# Shaping a minibinder against the phosphocarrier protein HPr

The target is the phosphocarrier protein HPr from Actinomycetota.

Target sequence: MISKNMVVQAGVGLHARPAAEFSQIAAAAPCEVLVGRIGGAQVKANSPLRLLTLKIKQGEEITVSLNTDDNALAQSLFEKLSTALVDK

Starting minibinder: EEEEEEEEEEENEEINEEDLEIMREAIREFLEEVEREGLLTEEEMEEFAELGEYFNEIAEDIKGGVSAEEVKEKLDELDVQFIRIDLLIKNR

The two are predicted to dock like this:
Amino acid sequence: MISKNMVVQAGVGLHARPAAEFSQIAAAAPCEVLVGRIGGAQVKANSPLRLLTLKIKQGEEITVSLNTDDNALAQSLFEKLSTALVDK
Amino acid sequence: EEEEEEEEEEENEEINEEDLEIMREAIREFLEEVEREGLLTEEEMEEFAELGEYFNEIAEDIKGGVSAEEVKEKLDELDVQFIRIDLLIKNR
């Protein structure tokens, strides 16, 4: 399992639209994706409603965990997932 | 093969009343934003309003003790609809 901390930079935080986009990327991933607050319990990232229960606001950090040992895959997934966490 | 040290089944969250309220607020705020910004047609907004009612029904079922398996199924259906709304906005 490879994990990375990310900052949610979207102005609304991890809210409806960013959560939906993050979840679509997680659902398309070839490994399980989990998300939680730093040091907190993690939820399935392929469910936007469950992501919303984390109550992540702009500027807060999350831990994204990927159920894989492939570093190249993990880097690619982290890059894709991070795009959902920023505004244009 | 199971990793006995990590009984991660206990990390499967149960949807509690606080979680339901967070979800309800998020859906309401999303609907208000979309309506305010005019991102969807009137027909689509009517479908939106029905989604809020559907969530309320699921929340009442959970409070009434609906099984964990049925709760997961209902929330998965909502997840699909939530994503569908986002896709409608993107496909304008």

Every structure and outcome here is a computed view of the interface, not a laboratory measurement.

## 1. Mutant E37Y, L78N, D86E

On binder helix 2, E37 forms a salt bridge with target R17. On helix 4, L78 and D86 touch target L49 and A20, respectively. With these substitutions, predicted binding ends up far worse. No reliable pose emerges, though losing both a charge pair and a nonpolar contact is a plausible cause.

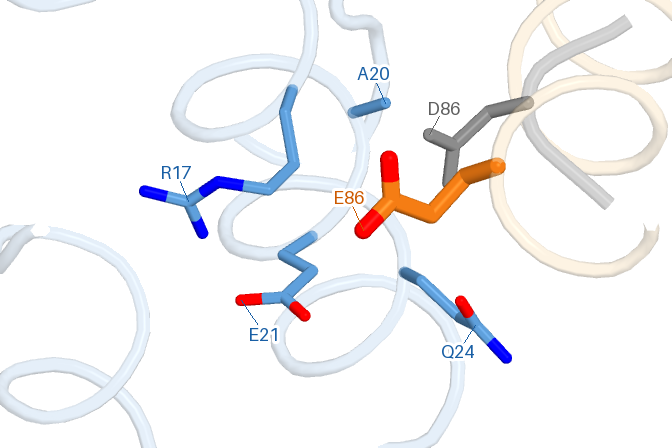
D86E near target R17, A20, E21 and Q24, with the old side chain gray, the new one orange and target residues blue. The close-ups each come from a single predicted structure, whose polar contacts are dashed; the text follows the consensus of the predictions, so the two can differ.

## 2. Mutant E13D, I22M, M23W, E37D

In the starting design, E13 grazes target V43 and R50, I22 meets target K55, M23 covers target L49 and T53, and E37 pairs with target R17. The computed verdict is a large loss. The binder cannot be placed with confidence. Tryptophan may crowd the surface, and the shorter D37 may fall short of the arginine.

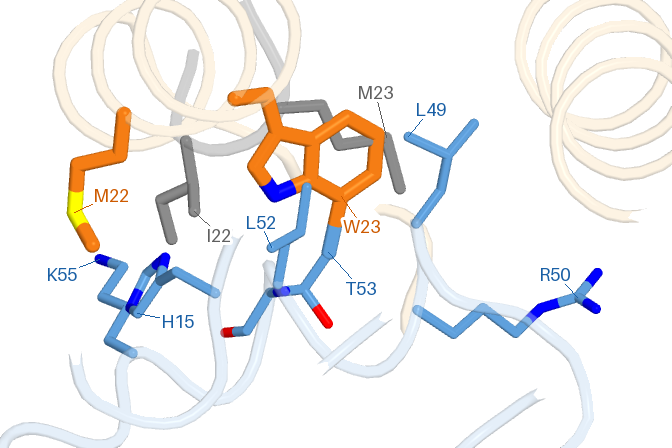
M23W and I22M beside target L49, T53 and K55.

## 3. Mutant K72Q, F82R, I83Y, D86N

Along binder helix 4, K72 lies near the like-charged target K44, and F82 nestles among target A16, A20, P48 and L49. Binder I83 touches target Q24 and P48, and D86 touches target A20. The predicted consequence for complex formation is a large loss. No dependable pose remains, perhaps because arginine brings charge into a nonpolar patch.

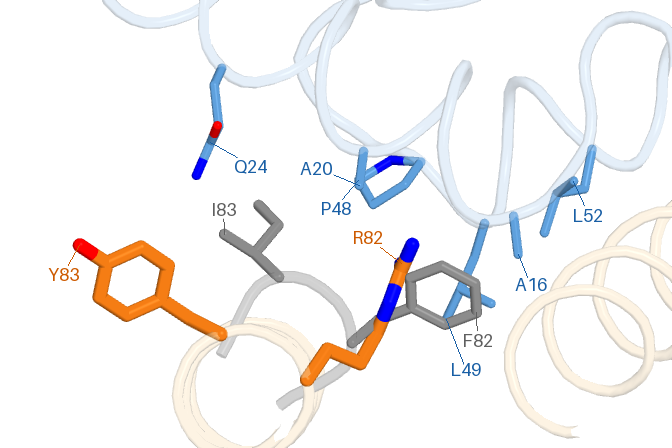
F82R and I83Y, drawn in the starting pose, with target A16, A20, Q24, P48 and L49.

## 4. Mutant D19E, K72Q, L78Y

Binder D19 rests on target T53, K72 neighbors target K44, and L78 contacts target L49. Here the binder is expected to bind far worse. Its placement is uncertain. Any benefit from removing a charge repulsion may be outweighed by tyrosine's bulk and hydroxyl at position 78.

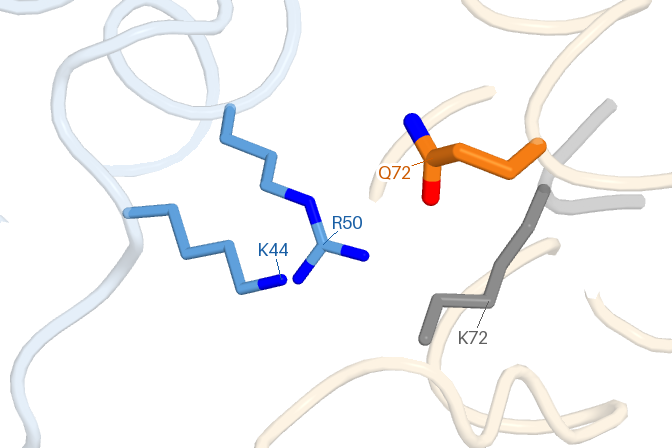
K72Q with target K44 and R50.

## 5. Mutant E9F, L78A, D86Y

Binder E9, on helix 1, has no steady partner, while L78 touches target L49 and D86 touches target A20. The predicted verdict is a gain, and this mutant becomes the running best.

F9 now meets target M1 and L34, Y86 lies against target A20 and E21, and A78 only brushes target L49. Binder F55 picks up that leucine, and I83 reaches target A20. The added aromatic surface probably helps, although no single substitution can be credited.

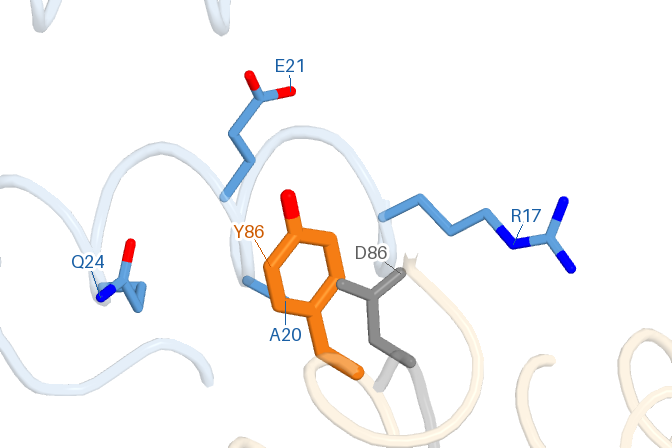
D86Y among target R17, A20, E21 and Q24.

## 6. Mutant E10I, E33T, L39Y, D79Y

Binder E10 lacks a steady contact, while E33 pairs with target R17 and loop residue L39 skims it. Binder D79 sits against target S47, P48 and L49, hydrogen-bonds to the serine and the leucine's backbone, and forms a salt bridge with target R50. Modelled complex formation suffers greatly. There is no trustworthy pose, and tyrosine is unlikely to reproduce the aspartate's polar network.

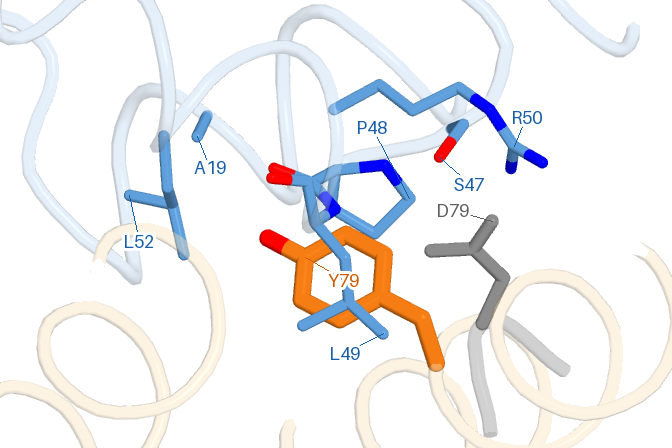
D79Y, drawn in the running best's pose, with target S47, P48, L49 and R50.

## 7. Mutant E6A, A26F, V71I

Of these binder residues, only A26 on helix 2 has a steady partner, target L52. The mutant ends up with weaker predicted binding. F26 keeps that contact and adds target H15 and A16, so more contact is not necessarily better. The space may suit a small side chain.

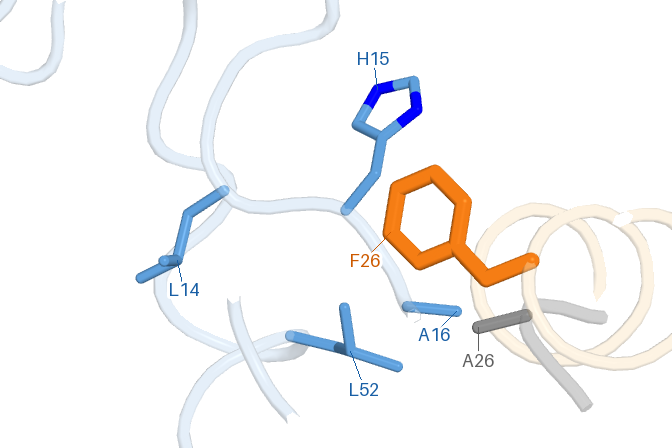
A26F beside target L14, H15, A16 and L52.

## 8. Mutant F9L, I15Y, A78I

Binder F9 touches target M1 and L34, loop residue I15 grazes target R50, and A78 grazes target L49. The computed verdict is neutral, and the running best stands.

L9 has no steady partner, but Y15 reaches target T53 and I78 meets target L49. Salt bridges to target K55 appear, while binder M23, F55 and I83 give up some packing. These changes seem to cancel.

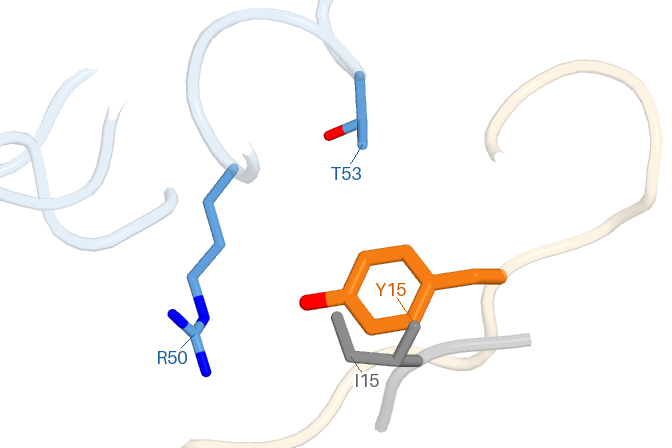
I15Y with target R50 and T53.

## 9. Mutant E1S, E2L, E77A, I83M

The three binder glutamates make no lasting contact, and I83 lies against target A20, Q24 and P48. The predicted effect on complex formation is a gain, and all four substitutions join the running best.

M83 touches target A20 and P48, and binder K90 gains a hydrogen bond to target Q24. Flexible methionine may fit more easily, though the reduced negative charge could also contribute.

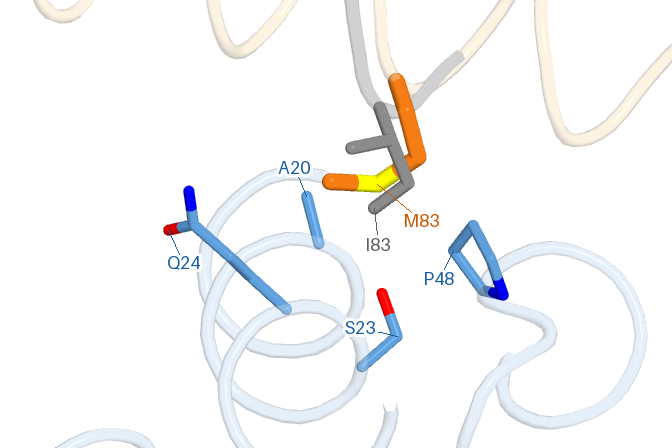
I83M among target A20, S23, Q24 and P48.

## 10. Mutant L75A, D79Y, M83Q

On binder helix 4, L75 brushes target L49 and R50, D79 engages target S47 through R50, and M83 contacts target A20 and P48. This binder is predicted to bind far worse. No convincing pose is found. A second loss involving D79Y suggests that the carboxylate matters, although neither mutant isolates it.

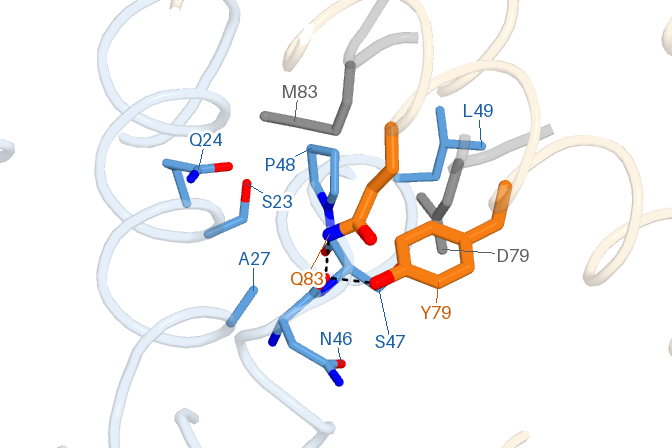
D79Y and M83Q near target Q24, S47, P48 and L49.

## 11. Mutant L20F, M23G, E37K

On binder helix 2, L20 has no steady partner, M23 covers target L49 and T53, and E37 pairs with target R17. The modelled verdict is a large loss.

F20 and K37 hold no contact, and G23 merely grazes target L52. Binder F30 and E33 also lose target R17, although Y86 gains it. Charge reversal probably unsettles the arginine, while glycine removes packing and may weaken the helix.

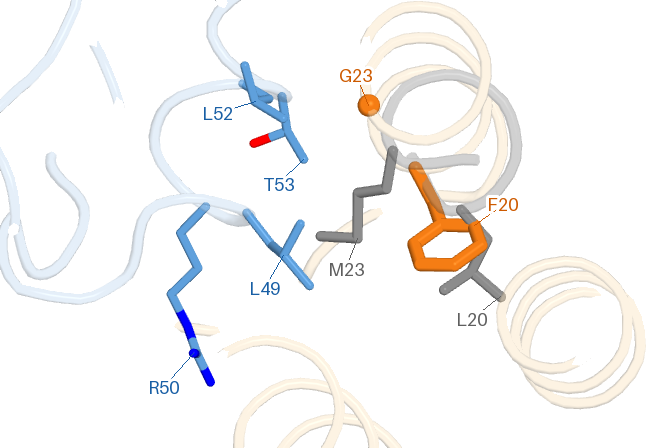
M23G and L20F with target L49, R50, L52 and T53.

## 12. Mutant E10L, D19I, E44A

Binder D19 rests on target T53, whereas E10 and E44 have no steady contacts. Computed complex formation improves, making this mutant the running best.

I19 keeps target T53, now joined by binder I22, while L10 and A44 remain without partners. Binder L75 gains target R50, Y86 trades target E21 for R17, and K90 loses its hydrogen bond. Isoleucine may suit the threonine's methyl group better than a carboxylate does, but the overall charge changes too.

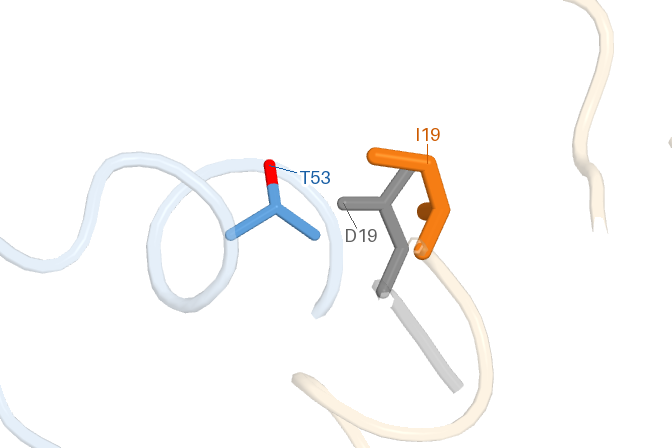
D19I beside target T53.

## 13. Mutant E29Q, E33D, Y86L

Binder E29 skims target H15, E33 pairs with target R17, and Y86 lies on target R17 and A20. Predicted binding ends up far weaker.

The pose shifts, Q29 and D33 lack steady contacts, and L86 meets target A20 and P48. Helix 2 loses packing against target R17, L49 and K55. Shortening the acid and removing the ring probably loosen the hold on the arginine together.

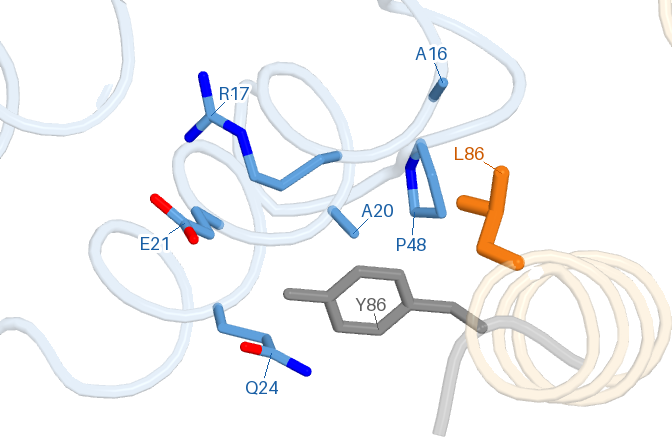
Y86L near target R17, A20 and P48.

## 14. Mutant I19L, A26K, M83K, Y86F

Binder I19 and A26 touch target T53 and L52, respectively. In the running best, M83 meets target A20, Q24 and P48, and Y86 meets target R17 and A20. The predicted verdict is a large loss.

L19 keeps its partner, K26 adds target H15, and F86 adds target Q24. K83 retains target P48 and hydrogen-bonds to the backbone of target N46. However, binder F30 and E37 lose target R17, and F82 loses target A16. The long, charged lysines may disturb neighboring packing.

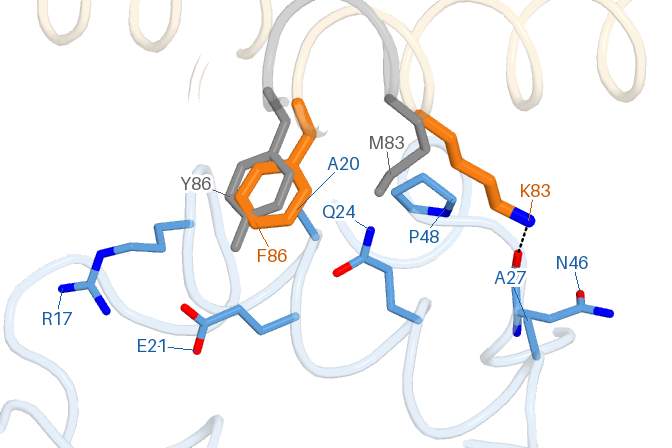
Y86F and M83K with target R17, A20, Q24, N46 and P48.

## 15. Mutant E37M, F55S, K72G

Binder E37 pairs with target R17, F55 on helix 3 contacts target L49, and K72 grazes target R50. The expected consequence for the complex is a large loss.

M37 only brushes the arginine, S55 has no steady partner, and binder M23, I27 and F30 shed packing. New contacts, including a hydrogen bond from the G72 backbone to target R50, apparently cannot replace the lost charge pair and nonpolar surface.

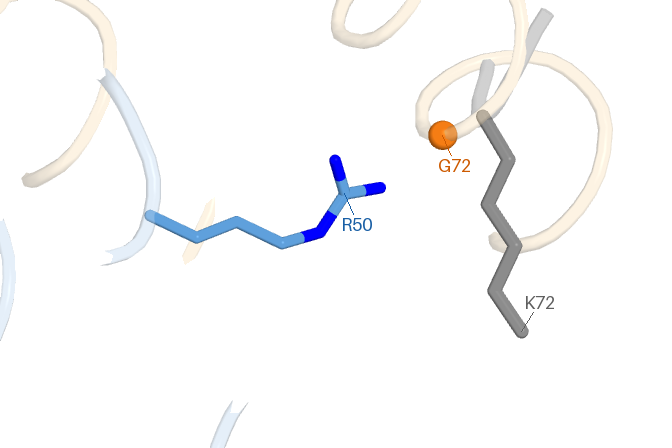
K72G beside target R50.

## 16. Mutant E13D, I22Y, E33R, Y86W

Binder E13 skims target K44 and R50, I22 touches target T53 and K55, E33 pairs with target R17, and Y86 covers target R17 and A20. Modelled binding ends up far worse.

D13 forms a salt bridge with target R50, and W86 adds target E21 and a hydrogen bond to target Q24. Yet Y22 keeps only target K55, and R33 confronts target R17, which binder F30 no longer touches. Repulsion between the arginines is a likely contributor.

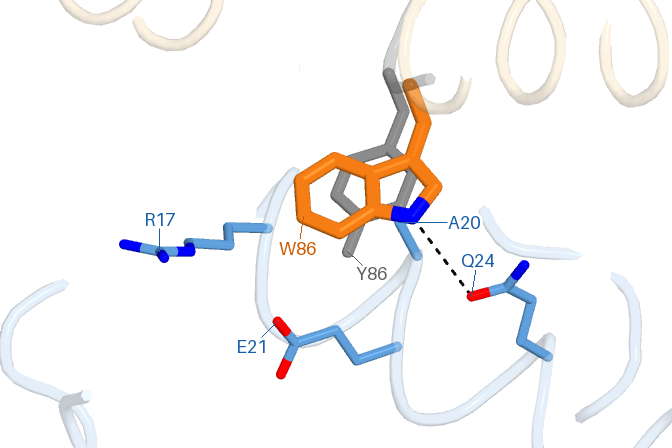
Y86W among target R17, A20, E21 and Q24.

## 17. Mutant I22M, F55L, L87S

Binder I22 contacts target T53 and K55, F55 meets target L49, and L87 grazes target Q24. The computed verdict is a loss. M22 keeps both partners, but L55 and S87 have none, and binder F30 loses target R17. Leucine may lack the reach needed from helix 3.

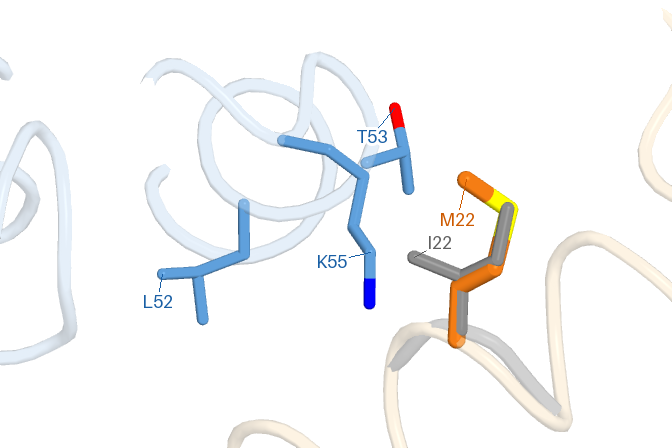
I22M with target L52, T53 and K55.

## What HPr wants from a binder

The best design overall is mutant 12, predicted to bind far better than the start. It carries E9F, L78A and D86Y from mutant 5, E1S, E2L, E77A and I83M from mutant 9, and its own E10L, D19I and E44A.

Final sequence: SLEEEEEEFLENEEINEEILEIMREAIREFLEEVEREGLLTEEAMEEFAELGEYFNEIAEDIKGGVSAEEVKEKLDAADVQFMRIYLLIKNR

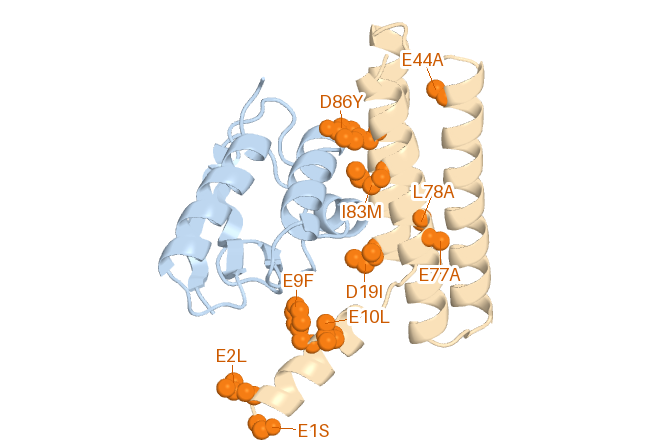
The final complex, with the target pale blue, the binder pale orange and side chains that differ from the start as orange spheres.

The predictions favor a nonpolar center flanked by acids. Binder M23, I27, F55, L75 and F82 gather around target L49, with F82 also covering target A16, A20 and P48. Binder glutamates at 33 and 37 pair with target R17, against which the F30 and Y86 rings rest. Aspartates at 76 and 79 answer target R50, with D79 also hydrogen-bonding to target S47 and the L49 backbone. The favored design also has isoleucines at 19 and 22 beside target T53, a small residue at 26, a modest nonpolar one at 78, and methionine at 83.

The predictions disfavor shortening, neutralizing or reversing the binder's acids at 33 and 37, and putting tyrosine at 79. They also argue against bulk at 26, smaller residues at 55, glycine or tryptophan at 23, and positive charge at 82 or 83. Because every mutant combines several substitutions, each preference remains an inference.